# Fitting a Nanobody to a Bleomycin Resistance Family Protein

A glutamate sits on a strand of the target, a bleomycin resistance family protein from Bacteria candidate phyla, bringing negative charge to a site it shares with aliphatic and aromatic side chains. The binder is a nanobody that covers this mixed surface. All structures and binding effects here are computed predictions, and none is an experimental measurement.

Target sequence: MTKLTGITTELMVDDMEKSIDFYREVLGFKIILSEPKSDPFFVILQNGKVDLMLYQRKQFAEEIPSFKKIPVGGSIALYIGVENITSFFDDIKSKVKIIQPLHKTGYGSVEFSCEDYNGYLLMFHEGN

Starting nanobody: EVQLVESGGGLVQAGGSLRLSCVASGITISNNIMAWYRQPPGNERDWVATIYQGRPIYADSVKGRFTVSRDNAKNTLYLQMNSLEPEDTATYYCWDYNAKIWGQGTLVTVSS

Predicted structure:
């Protein structure tokens, strides 16, 4: 039986600089790699145990030609665990497009959701 | 002691191929972000390729000609360089983003 050994999120972006600024300035991510250093098309961002790869459309589409015309912000949601979600929500709520405000779920978590700069859905959660 | 040691450089004619090796000791590189950089004579060090969790990414100038790979059993990073051009002449360096160490470099000279 084949055993999968991991998954790493790779998001296509249209504006790398603004995408980086959103994750760094609003969500507290750090850049751990940016290549090339000047005008990067590939970036790895990290906050705690969460890694994200951002890949510019031009280079991504050279690799996977069908991506040339696919809109960013597709039918995916990133379900992200966070500590102190109420404080986090209060810190960022005026800086983002909130999709679902802070609420308790029927299954015991507290959640909210927003879009990133590209329209990718970010769903933050913390258990009770 | 933690070290990265590059080898495989040399003189090659344009159109030729070389494979560079970067052997790591004192650390395990299998889960690290590893990269190749190069410094042409009289110029700044330029990024060539990065490998992260098996995902390779290449500078536009080498895409399609160079291949980065890693052999975890040998704790070694490779750079396969094909269709070499005189503009590829440089000292090639291995870089470990996690350990923040450089190798000492290996010289590649591509003659016309």
């Amino acid at each position: 039986m084949t055993k999968l050994t991991g998954i790493t999120t790779e998001l296509m972006v249209d504006d790398m600089e603004k995408s980086i600024d959103f994750y760094r300035e609003v969500l507290g991510f750090k850049i751990i790699l940016s290549e090339p250093k000047s005008d990067p098309f590939f970036v790895i961002l990290q906050n705690g145990k969460v890694d994200l790869m951002l890949y510019q459309r031009k280079q991504f589409a050279e690799e996977i030609p069908s991506f040339k015309k696919i809109p960013v912000g597709g039918s995916i949601a990133l379900y992200i665990g966070v500590e102190n979600i109420t404080s986090f929500f209060d810190d960022i709520k005026s800086k983002v497009k909130i999709i679902q405000p802070l609420h308790k779920t029927g299954y015991g978590s507290v959640e909210f959701s927003c879009e990133d700069y590209n329209g990718y859905l970010l769903m933050f959660h913390e258990g009770n | 002691e933690v070290q990265l040691v590059e080898s495989g450089g040399g003189l090659v004619q344009a159109g030729g191929s070389l494979r560079l090796s970067c052997v790591a000791s004192g650390i395990t590189i299998s889960n690290n972000i590893m990269a190749w950089y190069r410094q042409p004579p009289g110029n700044e060090r330029d990024w060539v390729a990065t490998i992260y969790q098996g995902r390779p990414i290449y500078a536009d100038s080498v895409k399609g000609r160079f291949t980065v790979s890693r052999d975890n059993a040998k704790n070694t990073l490779y750079l396969q360089m094909n269709s070499l051009e005189p503009e590829d002449t440089a000292t090639y360096y291995c870089w470990d983003y996690n350990a923040k160490i450089w190798g000492q470099g290996t010289l590649v000279t591509v003659s016309s």

Numbering runs sequentially along each chain, without an antibody numbering scheme. The nanobody meets the target with its framework and its three binding loops, CDR1, CDR2 and CDR3. Each design makes one or more swaps in the reference, the best design so far, which is initially the starting nanobody.

## CDR2 and the target's strands

Design 1 introduces Tyr52Met/Arg55Lys, which is predicted to impair binding greatly. In the reference's CDR2, Tyr52 lies against target Ile44 and Met53 and hydrogen-bonds to Asp51, while Arg55 forms salt bridges with target Glu10 and Glu63. The variant cannot be placed reliably. Methionine lacks the hydroxyl, and lysine keeps the charge but offers fewer hydrogen bonds, so either could be responsible.

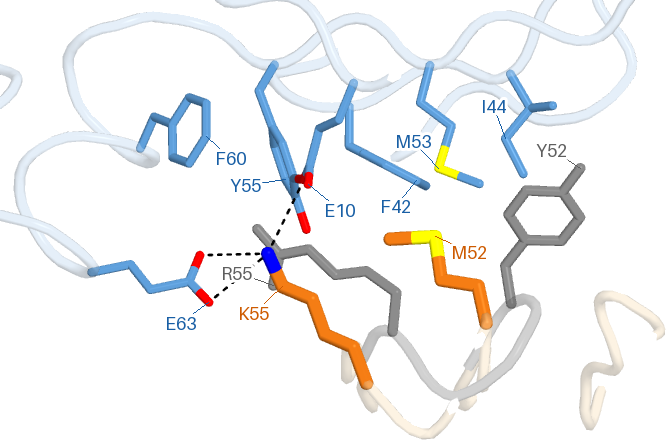
Arg55Lys and Tyr52Met near target Glu10, Ile44, Met53 and Glu63, with old side chains gray, new ones orange and target residues blue. Only one of the repeated predictions is pictured each time, with dashes for its possible hydrogen bonds; only those that persist from model to model count as bonds in the text.

Design 2 tests Thr50Pro/Ile57His/Tyr97Leu, and the result is a much looser predicted binder. In the reference, Thr50 of CDR2 and Tyr97 of CDR3 both touch target Leu33, with the tyrosine also hydrogen-bonding to target Glu35. Binder Ile57 rests among target Phe41, Phe42 and Tyr55. No dependable pose emerges after the swaps, and their separate effects are unknown.

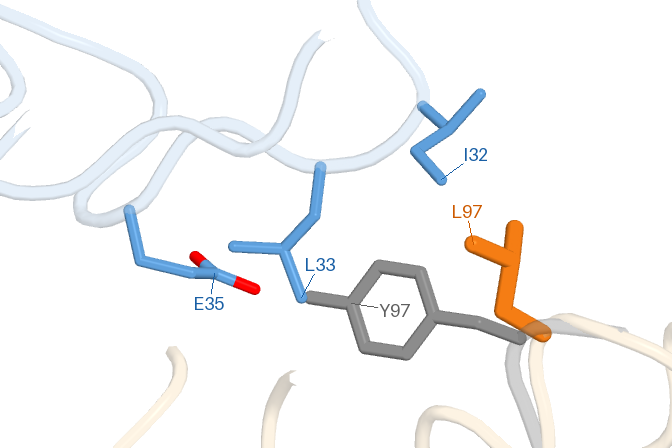
Tyr97Leu, overlaid on the earlier pose, beside target Ile32, Leu33 and Glu35.

With Arg55Asn/Ile57Val/Tyr58Trp, in design 3, the modelled association deteriorates sharply. These swaps remove the charge facing two target glutamates, shorten the side chain at the aromatic patch, and enlarge one that only grazes target Phe41. The nanobody's placement becomes uncertain.

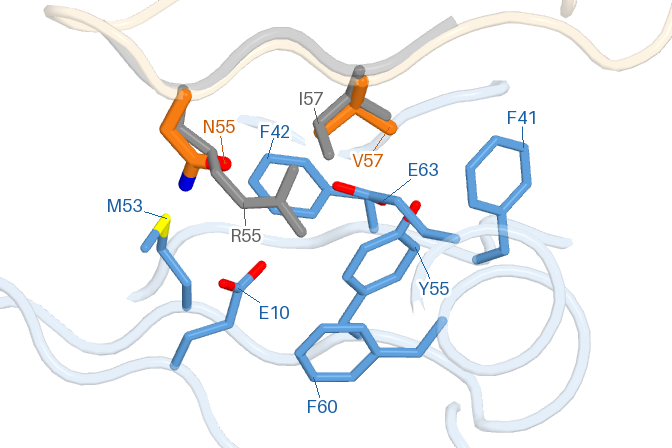
Arg55Asn and Ile57Val, overlaid on the earlier pose, near target Glu10, Phe42, Tyr55 and Glu63.

For predicted binding, Arg55Asn alone, in design 4, is strongly detrimental. Again there is no reliable pose, so this swap suffices for a loss like that of design 3. Short, neutral asparagine presumably cannot replace an arginine that links Glu10 on a target strand to Glu63 on a target helix.

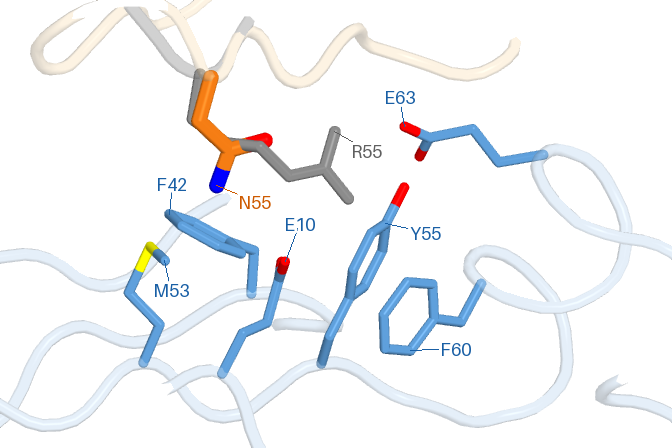
Arg55Asn, overlaid on the earlier pose, with target Glu10, Tyr55 and Glu63.

When introduced in design 5, Ile57Leu/Tyr58Ala is expected to impair binding. Leu57 keeps target Phe42 and Tyr55 but loses Phe41, which Ala58 only brushes, as the tyrosine does in the reference. Leucine's different branching may fit the patch less well, although removing the neighbouring ring could also matter. The starting nanobody remains the reference.

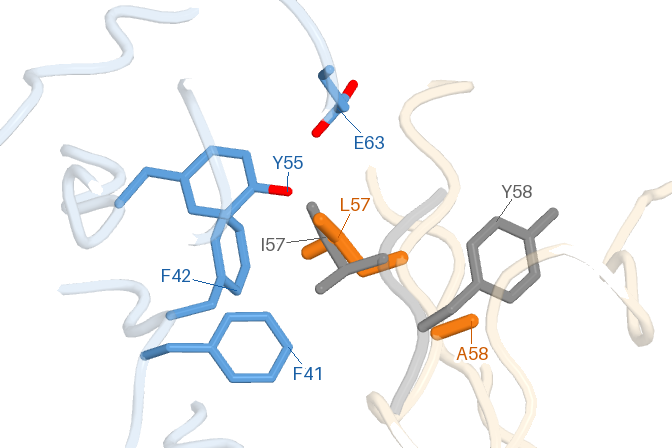
Ile57Leu and Tyr58Ala with target Phe41, Phe42 and Tyr55.

## The loops facing target Asp51 and Glu35

Design 6 evaluates Gln53Lys/Tyr97Lys and is predicted to bind more tightly. In CDR2, position 53 trades a hydrogen bond to target Thr8 for a salt bridge with Asp51. Lys97 still touches target Leu33 but lacks the tyrosine's hydrogen bond to Glu35. That glutamate now bonds to binder Trp47 and Thr50 in place of Tyr37, and binder Ile33 gains contact with target Leu33. Added positive charge plausibly suits this acidic site, though neither lysine is tested alone. Both carry forward in the new reference.

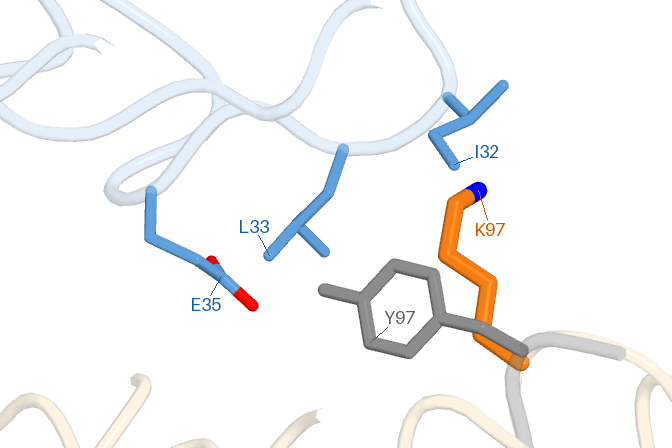
Tyr97Lys beside target Ile32, Leu33 and Glu35.

With Tyr52Lys/Lys97Asn, in design 7, the computed association is far weaker. No trustworthy pose remains. Lysine at 52 might seem a good partner for target Asp51, but it also puts a charge where a ring covers nonpolar Ile44 and Met53. Shortening residue 97 may additionally cost its contact with target Leu33.

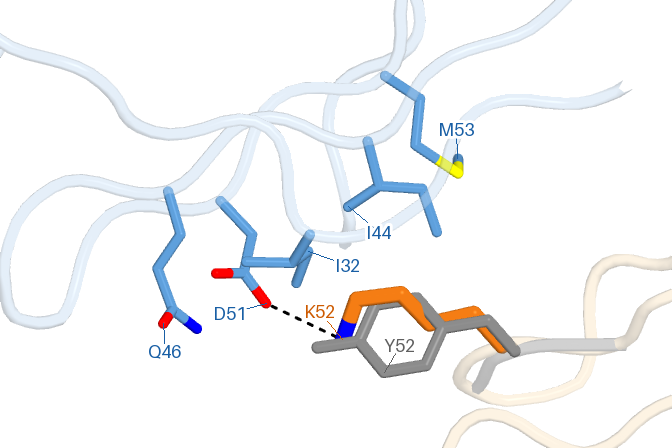
Tyr52Lys among target Ile44, Asp51 and Met53.

In design 8, Lys53Gly/Lys97Tyr/Asn98Lys is detrimental to predicted binding. Glycine gives up the salt bridge to target Asp51, and the restored Tyr97 touches target Leu33 without regaining its bond to Glu35. Position 98 in CDR3 has no lasting contact before or after. The neighbouring contacts gained in design 6 also disappear. The result suggests that a lysine's location matters, though the swaps are not separated.

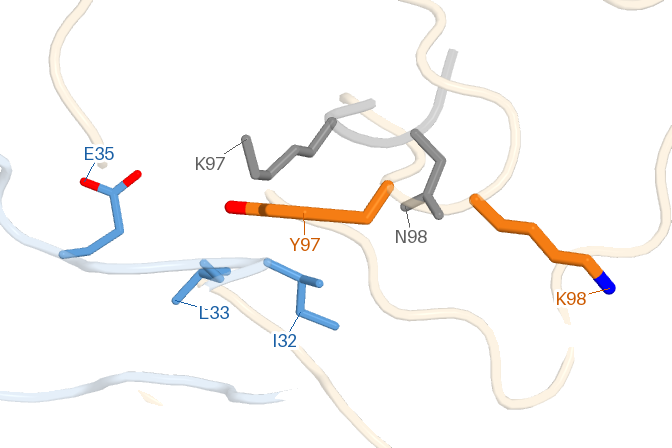
Lys97Tyr and Asn98Lys with target Ile32, Leu33 and Glu35.

## The nonpolar patches and their acidic neighbours

Introducing Ile33Asp/Tyr52Ser/Arg55Met in design 9 severely impairs modelled binding. In the reference, Ile33 of CDR1 lies against target Ile32 and Leu33, an unpromising setting for aspartate. Serine removes the ring at 52, and methionine removes the charge at 55. Any of these could explain why the variant has no well-defined pose.

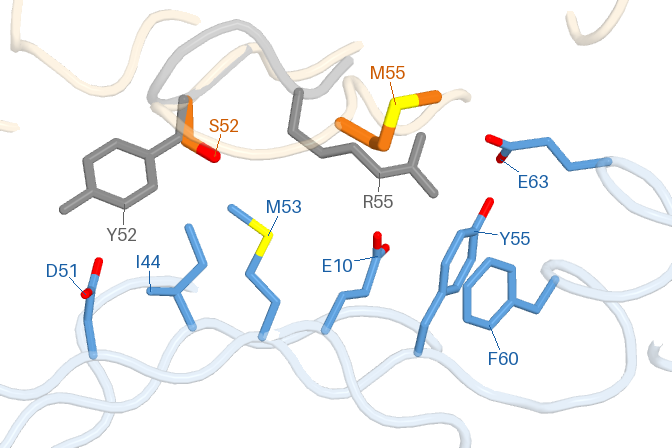
Arg55Met and Tyr52Ser, overlaid on the earlier pose, near target Glu10, Ile44, Asp51 and Glu63.

Design 10 tests Thr50Arg/Tyr52Met/Ile57Phe and gives a far looser predicted binder. The reference's small Thr50 touches target Leu33 and hydrogen-bonds to Glu35, while its Ile57 meets target Phe42 and Tyr55. Larger replacements may crowd both places just as Tyr52's hydrogen bond is removed, but the new pose is too uncertain to show this.

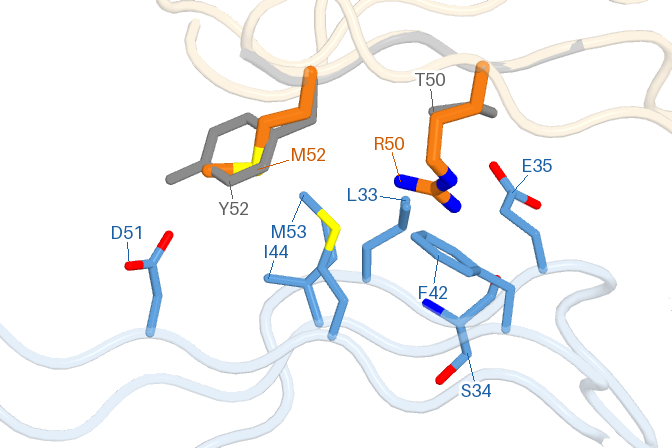
Thr50Arg and Tyr52Met, overlaid on the earlier pose, near target Leu33, Glu35, Ile44 and Asp51.

With Ile33Pro/Tyr52Phe/Arg55Tyr, in design 11, the predicted association deteriorates. Pro33 scarcely reaches target Leu33. Phe52 keeps target Ile44 but loses Met53 and, lacking a hydroxyl, the bond to Asp51. The binder's new Tyr55 hydrogen-bonds to target Glu10 and lies against that residue, Phe42 and the target's own Tyr55. These contacts may partly offset the lost salt bridges.

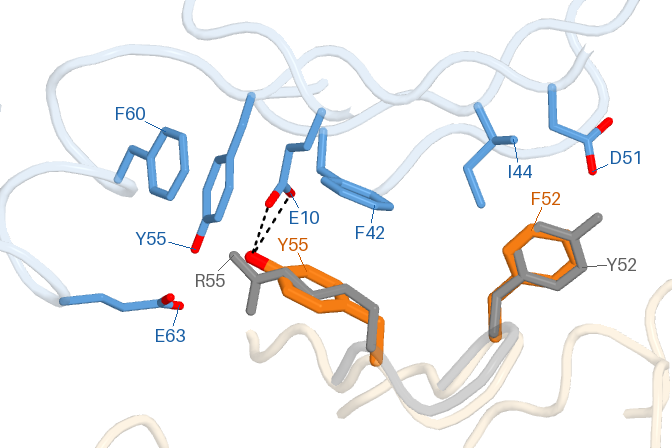
Arg55Tyr and Tyr52Phe with target Glu10, Phe42, Ile44, Asp51 and Tyr55.

For computed binding, Arg55Gln/Ile57Leu, in design 12, is highly detrimental. Glutamine is longer than the asparagine tried earlier but equally unable to form salt bridges with target Glu10 and Glu63, and the pose is again unresolved. Leu57 retains a pose in design 5, which makes the loss of arginine the likelier cause.

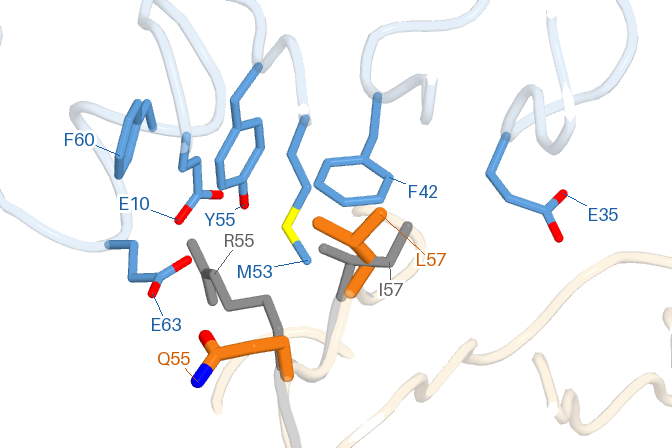
Arg55Gln and Ile57Leu, overlaid on the earlier pose, near target Glu10, Phe42, Tyr55 and Glu63.

Introduced alone in design 13, Ile33Leu is predicted to improve binding. Leucine touches the same target residues, Ile32 and Leu33, so its shape may simply fit them better. Nearby, framework Tyr37 now rests against target Glu35 and hydrogen-bonds to it in place of binder Trp47 and Thr50, while Lys97 leaves target Leu33. This design becomes the reference.

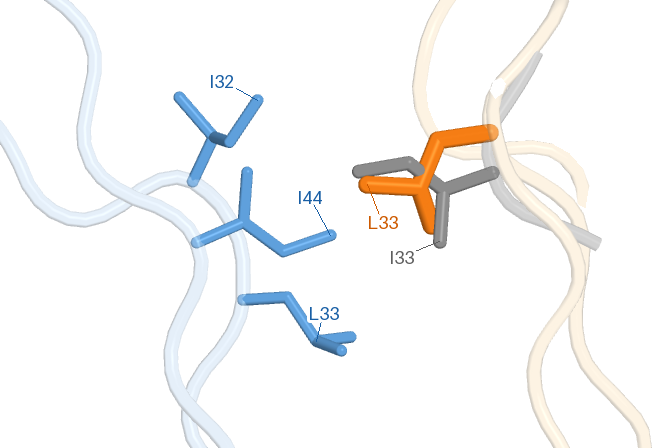
Binder Ile33Leu beside target Ile32, Leu33 and Ile44.

Design 14 evaluates Ile57Val/Lys97His and is expected to bind about as tightly as the reference. Valine, branched near the backbone like isoleucine, preserves contact with target Phe42 and Tyr55. Histidine touches target Ile32, as Lys97 now does. Both positions appear to allow some variation, but neither swap is kept.

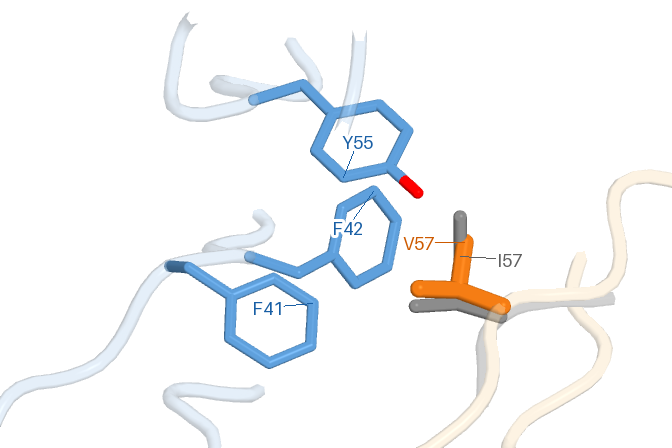
Ile57Val with target Phe41, Phe42 and Tyr55.

With Leu33Phe/Thr50Asn/Tyr52Pro, in design 15, the modelled association weakens greatly. Tyr52 in this reference lies on target Ile32 and Ile44 and bonds to Asp51. Proline cannot supply that bond and may distort CDR2, while the other swaps alter two side chains that meet target Leu33. Without a credible pose, the causes remain open.

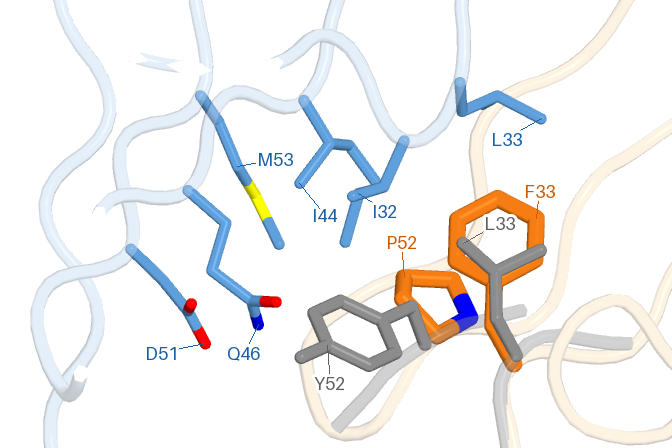
Tyr52Pro and Leu33Phe, overlaid on the earlier pose, near target Ile32, Leu33, Ile44 and Asp51.

In design 16, Leu33Thr/Tyr52Met/Tyr58Leu is very harmful to predicted binding. Thr33 loses target Ile32 and only skims Leu33. Met52 keeps target Ile44 but loses Ile32 and the bond to Asp51, and position 58 stays marginal. Binder Ile57 gains target Phe41, while Tyr37 loses its packing against target Glu35. Thinner coverage of the aliphatic patch and the missing hydrogen bond are plausible causes.

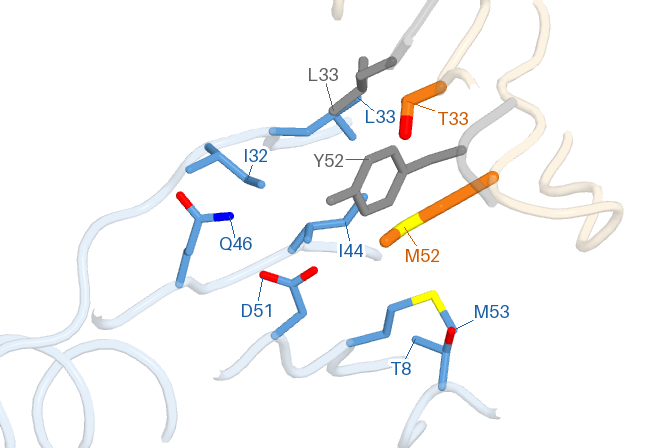
Tyr52Met and Leu33Thr with target Ile32, Leu33, Ile44 and Asp51.

When introduced in design 17, Thr50Leu/Lys53Ile/Arg55Trp greatly impairs computed binding. Three polar side chains become hydrophobic, and the nanobody can no longer be positioned with confidence. Target Asp51, Glu10 and Glu63 all lose their positive partners, a loss that nonpolar bulk apparently does not repay.

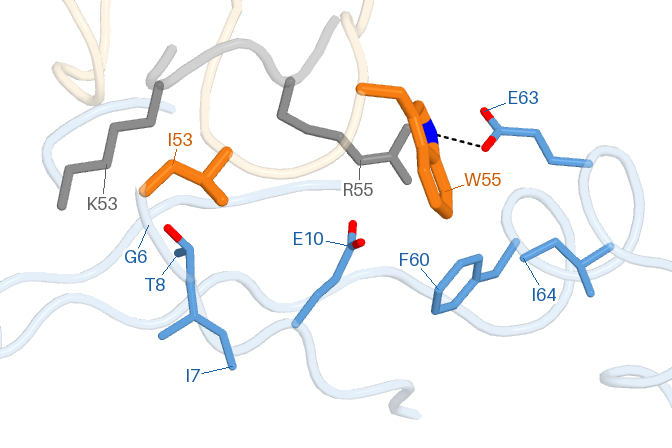
Arg55Trp and Lys53Ile near target Thr8, Glu10 and Glu63.

## The rim of the interface

Design 18 tests Tyr58Trp/Ala59Tyr and yields a looser predicted binder. Both CDR2 positions only graze target Phe41 in the reference. Trp58 does no more, whereas Tyr59 reaches target Pro36. Binder Ile57 gains target Phe41, and binder Lys63 bonds to the backbone of target Gln59, but Tyr37 loses its packing against target Glu35. These mostly added contacts do not readily explain the decline.

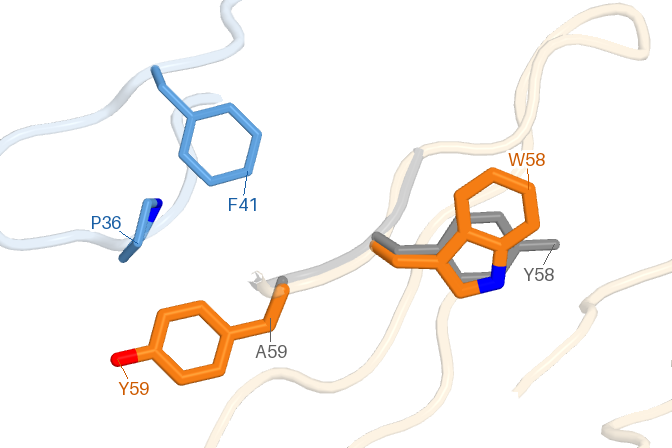
Ala59Tyr and Tyr58Trp beside target Pro36 and Phe41.

With Asn32Asp/Pro56Leu/Lys100Asp, in design 19, the modelled association improves. None of these positions, one in each CDR, makes a persistent target contact before or after. Elsewhere, binder Leu33 gains packing against target Ile44, Arg55 against target Glu10, and Ile57 against target Phe41. The effect may be indirect, through loop shape, and cannot be assigned to one swap. All three are kept.

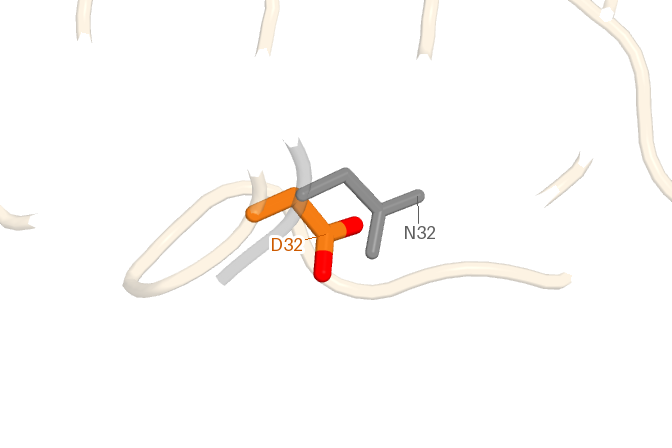
Asn32Asp, with no target residue close enough to be drawn.

## The interface as a whole

Design 19 is the best overall and is predicted to bind far better than the starting nanobody. It carries Asn32Asp/Ile33Leu/Gln53Lys/Pro56Leu/Tyr97Lys/Lys100Asp.

Final sequence: EVQLVESGGGLVQAGGSLRLSCVASGITISNDLMAWYRQPPGNERDWVATIYKGRLIYADSVKGRFTVSRDNAKNTLYLQMNSLEPEDTATYYCWDKNADIWGQGTLVTVSS

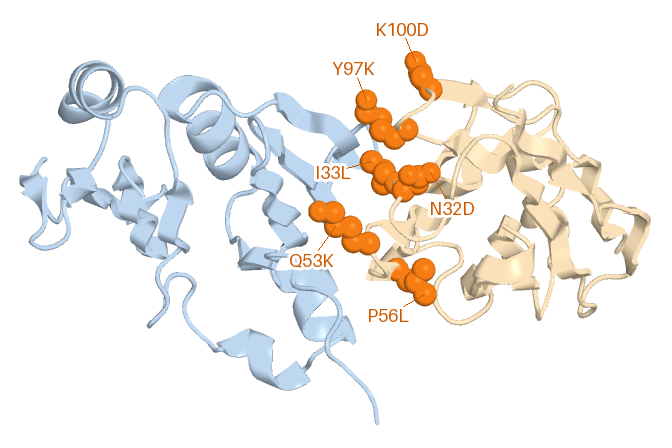
The final complex, with the target pale blue, the binder pale orange and side chains that differ from the start as orange spheres.

The predictions favor a CDR2 that pairs with the target's acids while covering its nonpolar strands. They prefer arginine at binder position 55 for target Glu10 and Glu63, and tyrosine at 52 to cover target Ile32, Ile44 and Met53 while bonding to Asp51. Lysine at 53 gives that aspartate a charged partner. Of these three preferences, only the arginine is supported by a single swap.

Around this core, they favor leucine at binder position 33 for the aliphatic patch, a small threonine at 50, and isoleucine or perhaps valine at 57 for the aromatic patch. Framework Tyr37 and Trp47 meet target Glu35, and framework Lys63 pairs with target Glu62, though none of the three is varied. Position 97 appears more tolerant, and loop residues outside the contact surface can help.

The changes to avoid, according to these predictions, are removing positive charge at 53 or 55, replacing Tyr52, putting a small or polar residue at 33, and enlarging 58 and 59 together.